# Substitutions in a minibinder against an OmpH-like protein

The target was an OmpH-like outer membrane protein from Roseovarius.

Target sequence: MTYRSLVLASAFAVSLLGATAPQTTVAQEQEAPVKIAVVNIDQVIAQSAAGAALGEKLNAFQEEAQGQVAEQQKYIQDLRQKISDGVNSEDQAQLVNLRKQFEDATVQLRRFSDDKQREAQKIRAEGMQEIQKQFDPVFTAIQEEFNYDLILNKQTGVVLLVGERVDITQMVIDRLQ

Starting binder sequence: SNVYPFPPKGKIVRVEHESRGPPESDEDLREEVARLLRDLERAAGDDPDLRRFVRRVRRAFERELRDYLSQ

Predicted complex (target, then binder):
């Protein structure tokens, strides 16, 4: 008794199936899923030591600037009072001089306020840049550990498209400690 | 608002992406996706690895957008 034909048919069928699948799959290398995490960057900054330090620096700067504005506002108020008190004065040249001082002080206060606002923006921008330098190695380590392709700020509108994704906010905060 | 794409291992690219808050319509969402993809493409420049990665991200977001809008 010989059973040669059964063995030949089985081997041939397996070989054909293996040969036909790989090319289609390889041609779509871009089919690999994009692994996305989301992070609330504002929360990370707010709960980081560097973010707290920047916040304290900005608060101290604003408090000092507000005090200086208040002093200049008082000076302007005193000039206004002197003008009011002198409206019936025999010294009209002094009244004209006081009104010029008032106009000049008002312009100077606006310039001072604008300068302080620009300086605060610079402090914030430079501080944020330094904080981001601290974040980069943490994001790189997380990416290497979990193989994320993209980390999105949770505040972006495109987060709606990612559905339930891994929120790594607390993990980032913990690794910055 | 920052977006952190991670192309080939060992590269981190920070992309500044201005978000306008939650989209108020389907067209706002389309525009936000288009702006994100343009920002990623600009950041990729002429780097062939980054360009290939951004094409993969584009296809993923375009697919998700199509599925979202068809509901």
């Amino acid at each position: 008794m010989t059973y040669r034909s059964l063995v030949l048919a089985s081997a041939f069928a397996v070989s054909l199936l293996g040969a036909t699948a790989p090319q289609t799959t390889v041609a779509q290398e871009q089919e690999a899923p994009v692994k996305i995490a989301v992070v609330n960057i504002d929360q990370v900054i707010a709960q980081s030591a560097a973010g707290a330090a920047l916040g304290e620096k900005l608060n101290a700067f604003q408090e000092e600037a507000q005090g200086q504005v208040a002093e200049q506002q008082k000076y302007i108020q005193d000039l206004r009072q002197k003008i009011s008190d002198g409206v019936n004065s025999e010294d009209q040249a002094q009244l004209v001089n006081l009104r010029k001082q008032f106009e000049d002080a008002t312009v100077q206060l606006r310039r001072f306020s604008d300068d302080k606002q620009r300086e605060a923006q610079k402090i914030r921008a430079e501080g944020m840049q330094e904080i981001q330098k601290q974040f980069d190695p943490v994001f790189t380590a997380i990416q290497e550990e979990f193989n994320y392709d993209l980390i999105l700020n949770k505040q972006t509108g495109v987060v709606l498209l990612v559905g339930e994704r891994v929120d790594i906010t607390q993990m980032v905060i913990d690794r910055l400690q | 608002s920052n977006v952190y794409p991670f192309p080939p291992k060992g590269k981190i690219v920070r992309v500044e992406h201005e978000s306008r808050g939650p989209p108020e319509s389907d067209e706002d969402l389309r525009e936000e996706v288009a702006r994100l993809l343009r920002d990623l493409e600009r950041a990729a420049g002429d780097d062939p690895d980054l360009r290939r990665f951004v094409r993969r991200v584009r296809r993923a977001f375009e697919r998700e957008l199509r599925d979202y809008l068809s509901q």

Every structure here was predicted, and every binding outcome was inferred from those models rather than measured.

## 1. Phe6Leu and Phe61Leu

Given Phe6Leu and Phe61Leu, predicted binding dropped below that of the starting design. The binder's loop residue Phe6 had rested against target Phe139, Gln143 and Ile151; Leu6 kept only Gln143 and lost the backbone hydrogen bond to target Asp149. In binder helix 2, Leu61 only grazed the hydrophobic patch that Phe61 had covered. The start remained the working design.

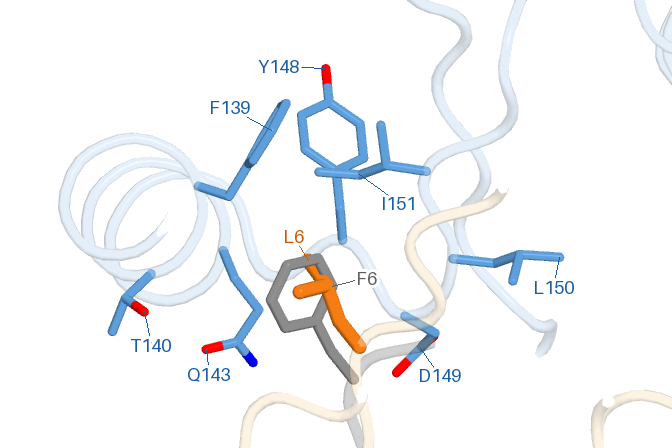
Phe6Leu near target Phe139, Gln143 and Ile151, with the old side chain gray, the new one orange and target residues blue. Dashes in these pictures mark polar contacts in a single prediction; the text counts only contacts that most of the models share.

## 2. Phe61Leu and Glu64Leu

With Phe61Leu and Glu64Leu, the binder was predicted to hold the target more firmly. Leu61 again made only light contact, but Leu64 brushed target Ile36, Leu161, Val162 and Arg165, and binder Tyr68 reached target Leu160. Leucine may have suited this largely nonpolar surface better than glutamate, although neither substitution was tested alone. This mutant became the working design.

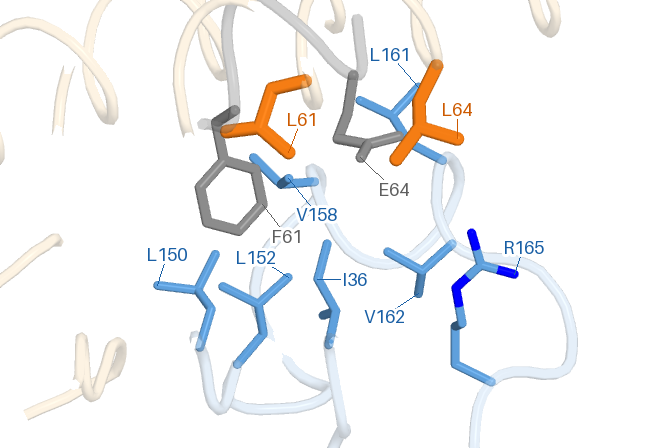
Phe61Leu and Glu64Leu with target Ile36, Val158, Leu161 and Val162.

## 3. Tyr4Val

The computed effect of Tyr4Val was unfavorable for binding. In the binder's short strand, Tyr4 had lain against target Ile41, Phe139 and Ile151, pairing its backbone with Ile151. Val4 found no lasting partner, and binder Asn2 and Val3 lost contacts too, suggesting that tyrosine anchored the strand.

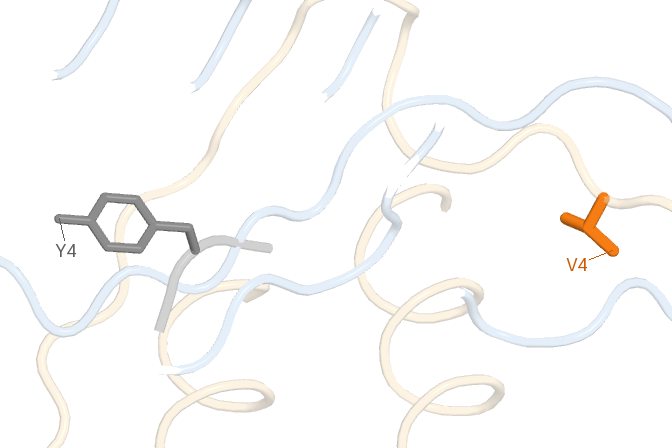
Tyr4Val, with the old binder superimposed on the new pose.

## 4. Phe6Ile and Leu36Phe

Adopting Phe6Ile and Leu36Phe was expected to weaken the hold on the target. In binder helix 1, Phe36 kept target Val158 and added Leu152. However, Ile6 disengaged, and binder Asn2 and Val3 left their partners. New contacts with target Ser15 and Leu16 apparently did not compensate.

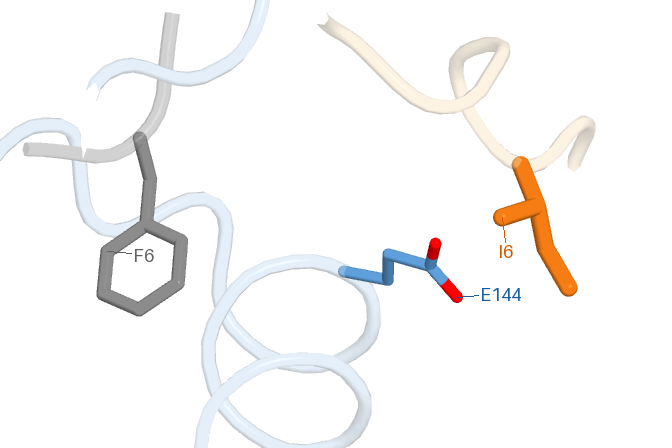
Phe6Ile near target Glu144, with the old binder overlaid on the new pose.

## 5. Tyr4Phe and Phe6Thr

Given Tyr4Phe and Phe6Thr, modelled binding fell. Phe4 only skimmed target Gln132 and Asp136, while Thr6 made no persistent contact. The binder's backbone hydrogen bonds to target Asp149, Ile151 and Asn153 disappeared, undoing the strand pairing.

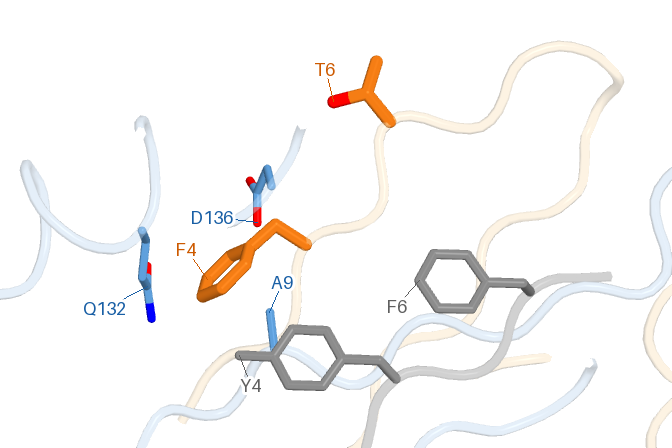
Tyr4Phe and Phe6Thr near target Gln132 and Asp136, with the old binder overlaid on the new pose.

## 6. Val3Phe

With Val3Phe, the binder was predicted to hold the target less firmly. Val3 had sat against Leu150 and Leu152 of the target strand. Phe3 instead met target Ile41 and Phe139, previously partners of binder Tyr4, and the backbone pairing broke. The larger ring may have pulled the strand out of alignment.

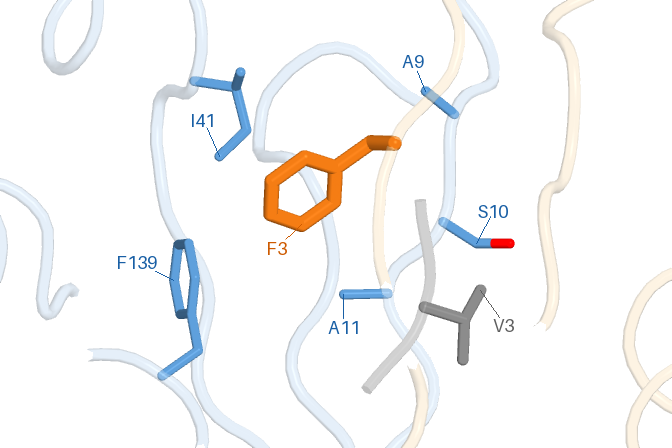
Val3Phe near target Ile41 and Phe139, with the old binder overlaid on the new pose.

## 7. Tyr4Phe

Tyr4Phe alone had an unfavorable effect on predicted binding. Removing just the hydroxyl left position 4 without a stable partner and separated binder Asn2 and Val3 from the target strand. Tyr4's hydrogen bond had run through its backbone, so the contacts did not explain why the hydroxyl mattered.

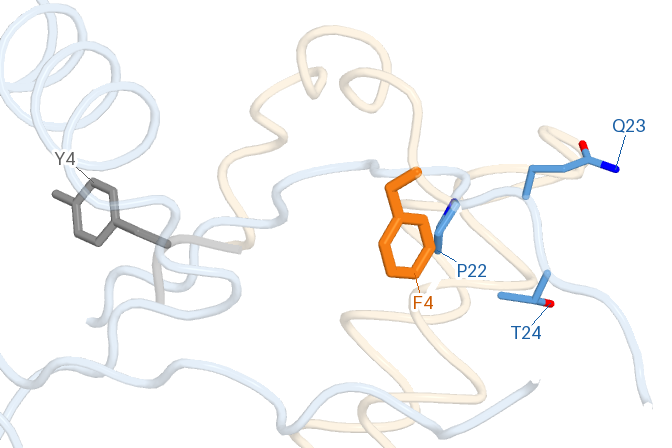
Tyr4Phe near target Pro22, Gln23 and Thr24, with the old binder overlaid on the new pose.

## 8. Lys9Arg and Glu16Gln

Had Lys9Arg and Glu16Gln been adopted, the predicted hold would have been about equally tight. Neither binder loop position engaged the target consistently before or after, which fitted the neutral result despite a change in pose. The working design stayed as it was.

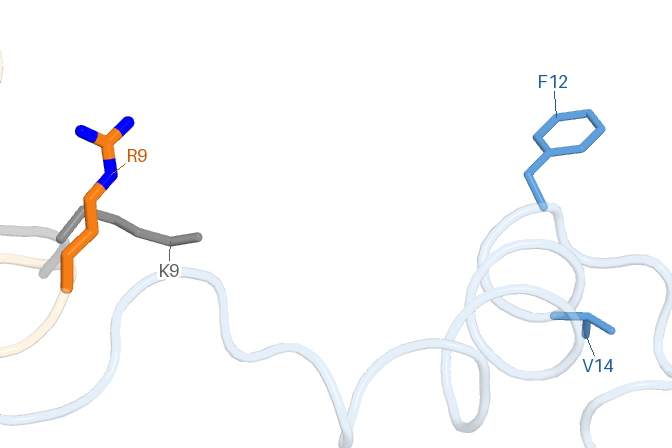
Lys9Arg with target Phe12 and Val14.

## 9. Phe6Arg and Leu64Tyr

Given Phe6Arg and Leu64Tyr, computed binding declined. Arg6 preserved the backbone bond to target Asp149 and reached Tyr148, but gave up the hydrophobic target residues Phe139 and Ile151, plausibly poor partners for a charged side chain. Tyr64, like the leucine before it, made only glancing contacts. Either substitution could have been responsible.

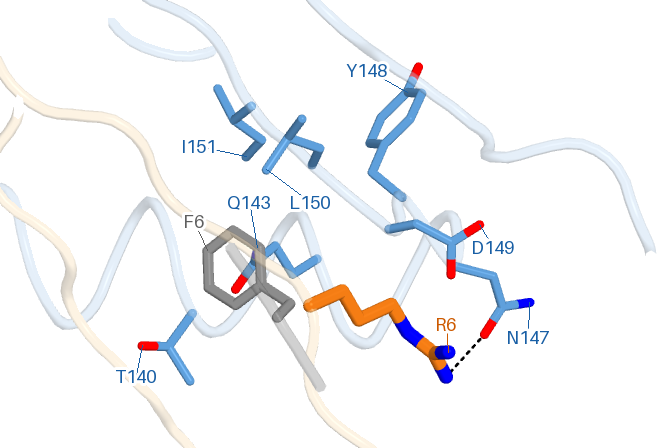
Phe6Arg with target Gln143, Tyr148 and Asp149.

## 10. Asp49Met and Leu64Glu

With Asp49Met and Leu64Glu, the modelled binder held the target less firmly. Position 49 stayed out of the interface. Restoring Glu64 removed light contacts with target Ile36 and Val162, and binder Tyr68 lost target Leu160. This mirrored mutant 2 and supported leucine at 64, without isolating its effect.

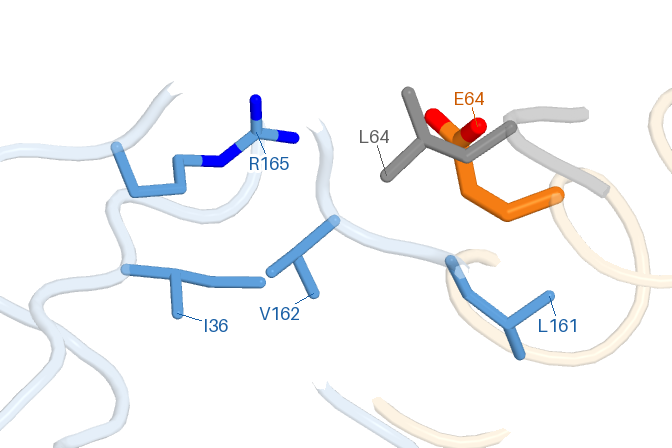
Leu64Glu with target Ile36, Leu161, Val162 and Arg165.

## 11. Val3Gly and Asp49Glu

Together, Val3Gly and Asp49Glu were unfavorable for predicted binding. Gly3 offered no side chain to target Leu150 and Leu152, and binder Asn2 and Tyr4 lost their backbone bonds to the target. Glycine's flexibility may also have loosened the strand. Position 49 again had no regular partner.

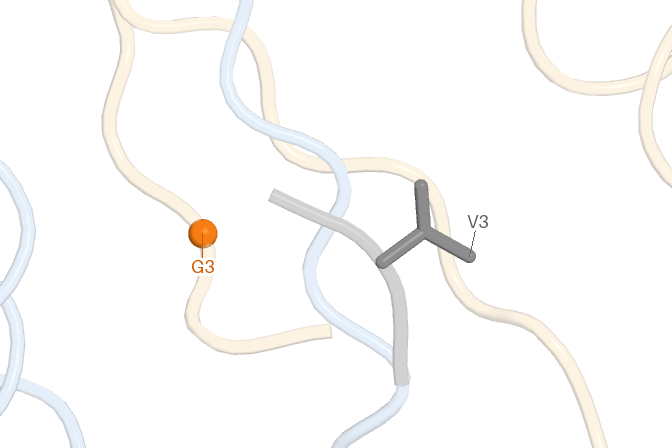
Val3Gly, with the old binder superimposed on the new pose.

## 12. Val3Lys and Arg56Lys

Adopting Val3Lys and Arg56Lys was predicted to loosen the hold. Lys3 left the target leucines for a salt bridge with target Asp136, and the flanking backbone bonds broke. In binder helix 2, Lys56 kept its charge but reproduced neither arginine's salt bridge to target Asp149 nor its hydrogen bond to the target Ala32 backbone.

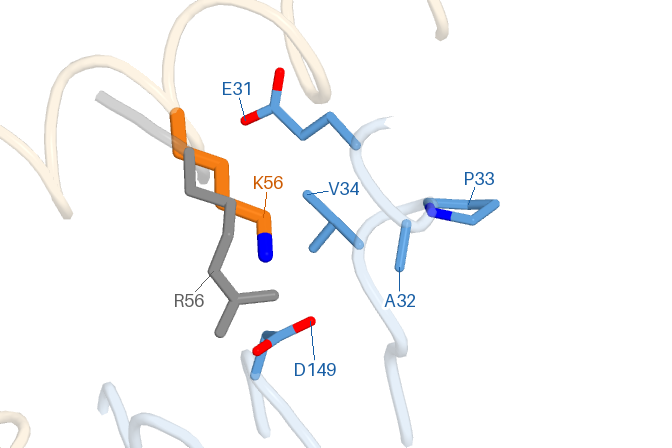
Arg56Lys with target Glu31, Ala32, Val34 and Asp149.

## 13. Tyr4Thr and Leu50Tyr

Given Tyr4Thr and Leu50Tyr, predicted binding dropped. Thr4 merely grazed target Gln132, and the binder strand came away, as it had with valine and phenylalanine there. Threonine's preference for strands apparently could not replace tyrosine's fit. Binder position 50 remained outside the interface.

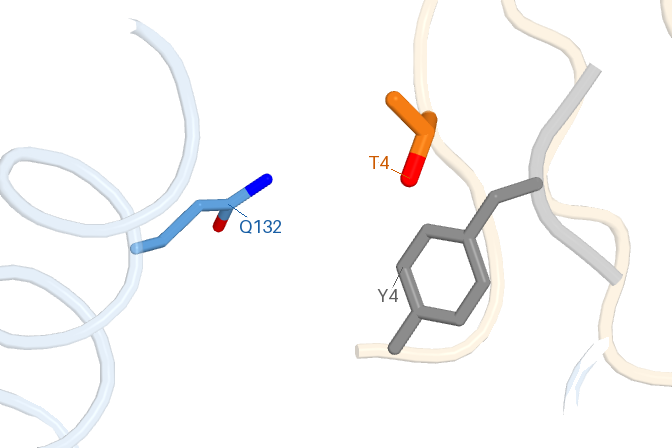
Tyr4Thr near target Gln132, with the old binder overlaid on the new pose.

## 14. Leu29Gln and Asp49Ile

With Leu29Gln and Asp49Ile, the binder's computed grip weakened. Gln29, in helix 1, retained target Leu161 and added a hydrogen bond to the target Gly157 backbone, while Ile49 stayed unengaged. These contacts did not account for the decline, though placing a polar amide against leucine may have carried a cost.

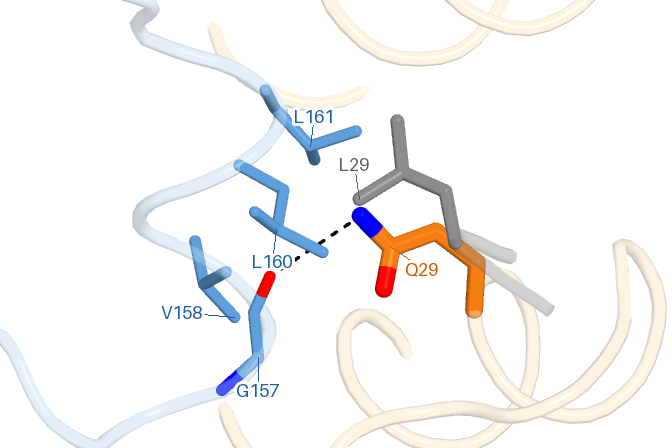
Leu29Gln with target Gly157 and Leu161.

## 15. Phe53His

The predicted effect of Phe53His was favorable for binding. In binder helix 2, Phe53 had leaned on target Asp149. Histidine kept that contact and added a hydrogen bond to the same residue's backbone, suggesting that a polar ring suited this loop better. Binder Val3 lost target Leu150 as the pose adjusted. The substitution joined the working design.

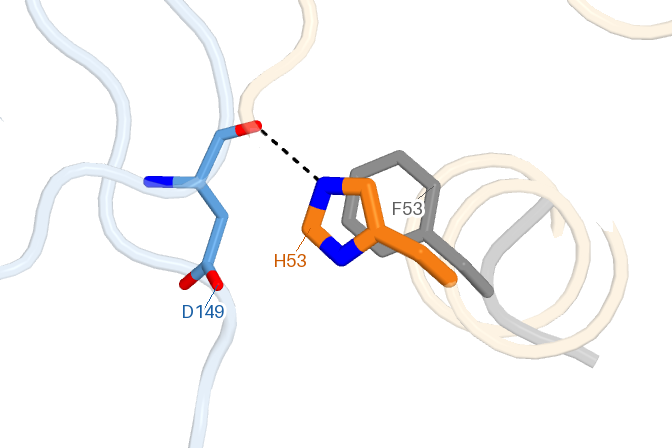
Phe53His with target Asp149.

## 16. Pro5Met and Phe6Leu

Adopting Pro5Met and Phe6Leu was expected to tighten the hold, and both were carried forward. By this stage Phe6 contacted only target Asp149. Leu6 nestled among target Gln143, Tyr148, Asp149 and Ile151, with its backbone bonded to Gln143 and Asp149. Met5 touched target Leu150 more lightly than proline had, but binder Leu40 now reached it, and binder Pro7 and Ser19 gained hydrogen bonds to target Gln143 and Gln155, respectively.

Phe6Leu had also been part of the unfavorable mutant 1, so its value probably depended on context. Removing the adjacent proline may have let the backbone settle differently.

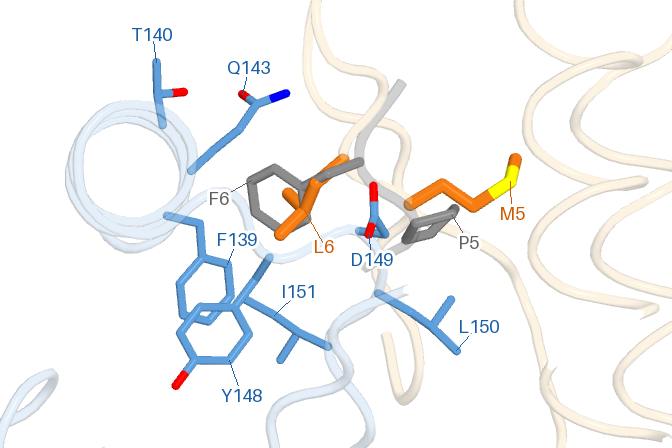
Pro5Met and Phe6Leu with target Gln143, Tyr148, Asp149, Leu150 and Ile151.

## 17. Pro8Phe and Ile12Asp

Given Pro8Phe and Ile12Asp, modelled binding decreased. In the binder loop, Ile12 had covered target Asp136 and Phe139. Asp12 traded these for a hydrogen bond to target Thr140, perhaps repelled by the acidic Asp136. Phe8 lost proline's faint contact with target Gln143, and binder Ser1 and Asn2 lost hydrogen bonds.

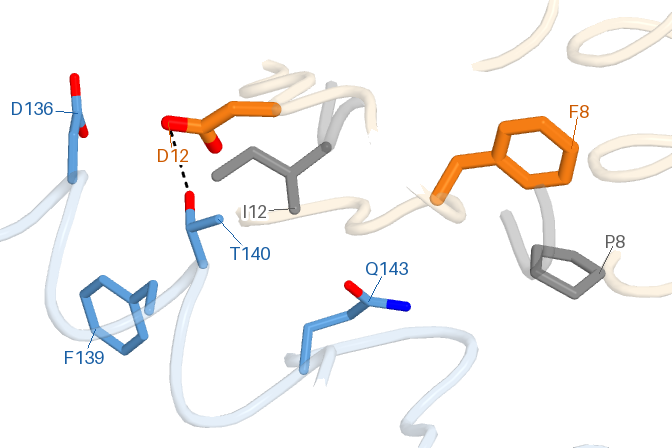
Pro8Phe and Ile12Asp with target Asp136, Phe139, Thr140 and Gln143.

## 18. Glu32Val

With Glu32Val, the binder was predicted to hold the target about as firmly. In helix 1, Glu32 had only brushed target Val158, whereas valine sat against both Gly157 and Val158. The closer fit brought no clear benefit, and the substitution was not kept.

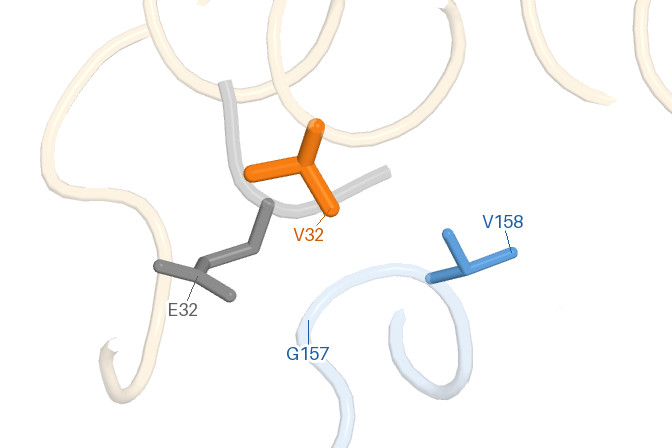
Glu32Val with target Gly157 and Val158.

## The final design and what the predictions favored

Mutant 16 was the best design overall, with far better predicted binding than the start. It carried Pro5Met, Phe6Leu, Phe53His, Phe61Leu and Glu64Leu.

Final binder sequence: SNVYMLPPKGKIVRVEHESRGPPESDEDLREEVARLLRDLERAAGDDPDLRRHVRRVRRALERLLRDYLSQ

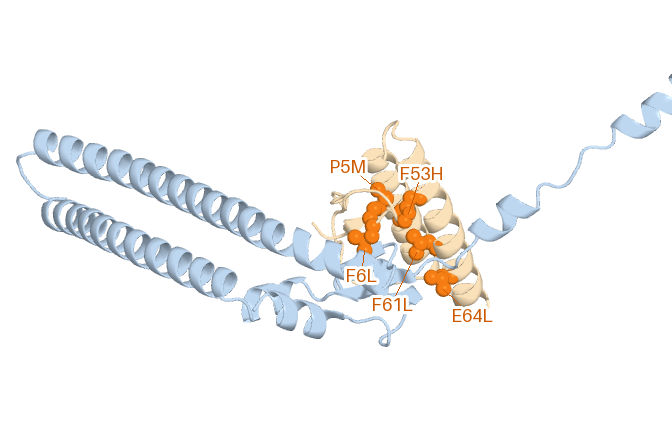
The final complex, with the target pale blue, the binder pale orange and side chains differing from the start as orange spheres.

The predictions favored a binder whose residues 2, 4 and 6 paired their backbones with target Asn153, Ile151 and Asp149. Valine at 3 and tyrosine at 4 outperformed every mutant that replaced them. Position 6 did best with a hydrophobic side chain, phenylalanine at first and later leucine beside Met5, while binder Ile12 covered target Phe139.

On the binder's helices, the models favored His53 and Arg56 as polar partners for target Asp149, and leucines at 29, 36, 61 and 64 around target Val158 and Leu161. Apart from His53, those preferences rested on paired substitutions.

The changes to avoid were chiefly those that disturbed the strand pairing. Mutants placing charge at binder positions 3, 6, 12 or 64 also fared worse, and a new hydrogen bond or salt bridge did not rescue predicted binding when hydrophobic contacts and backbone pairing were lost.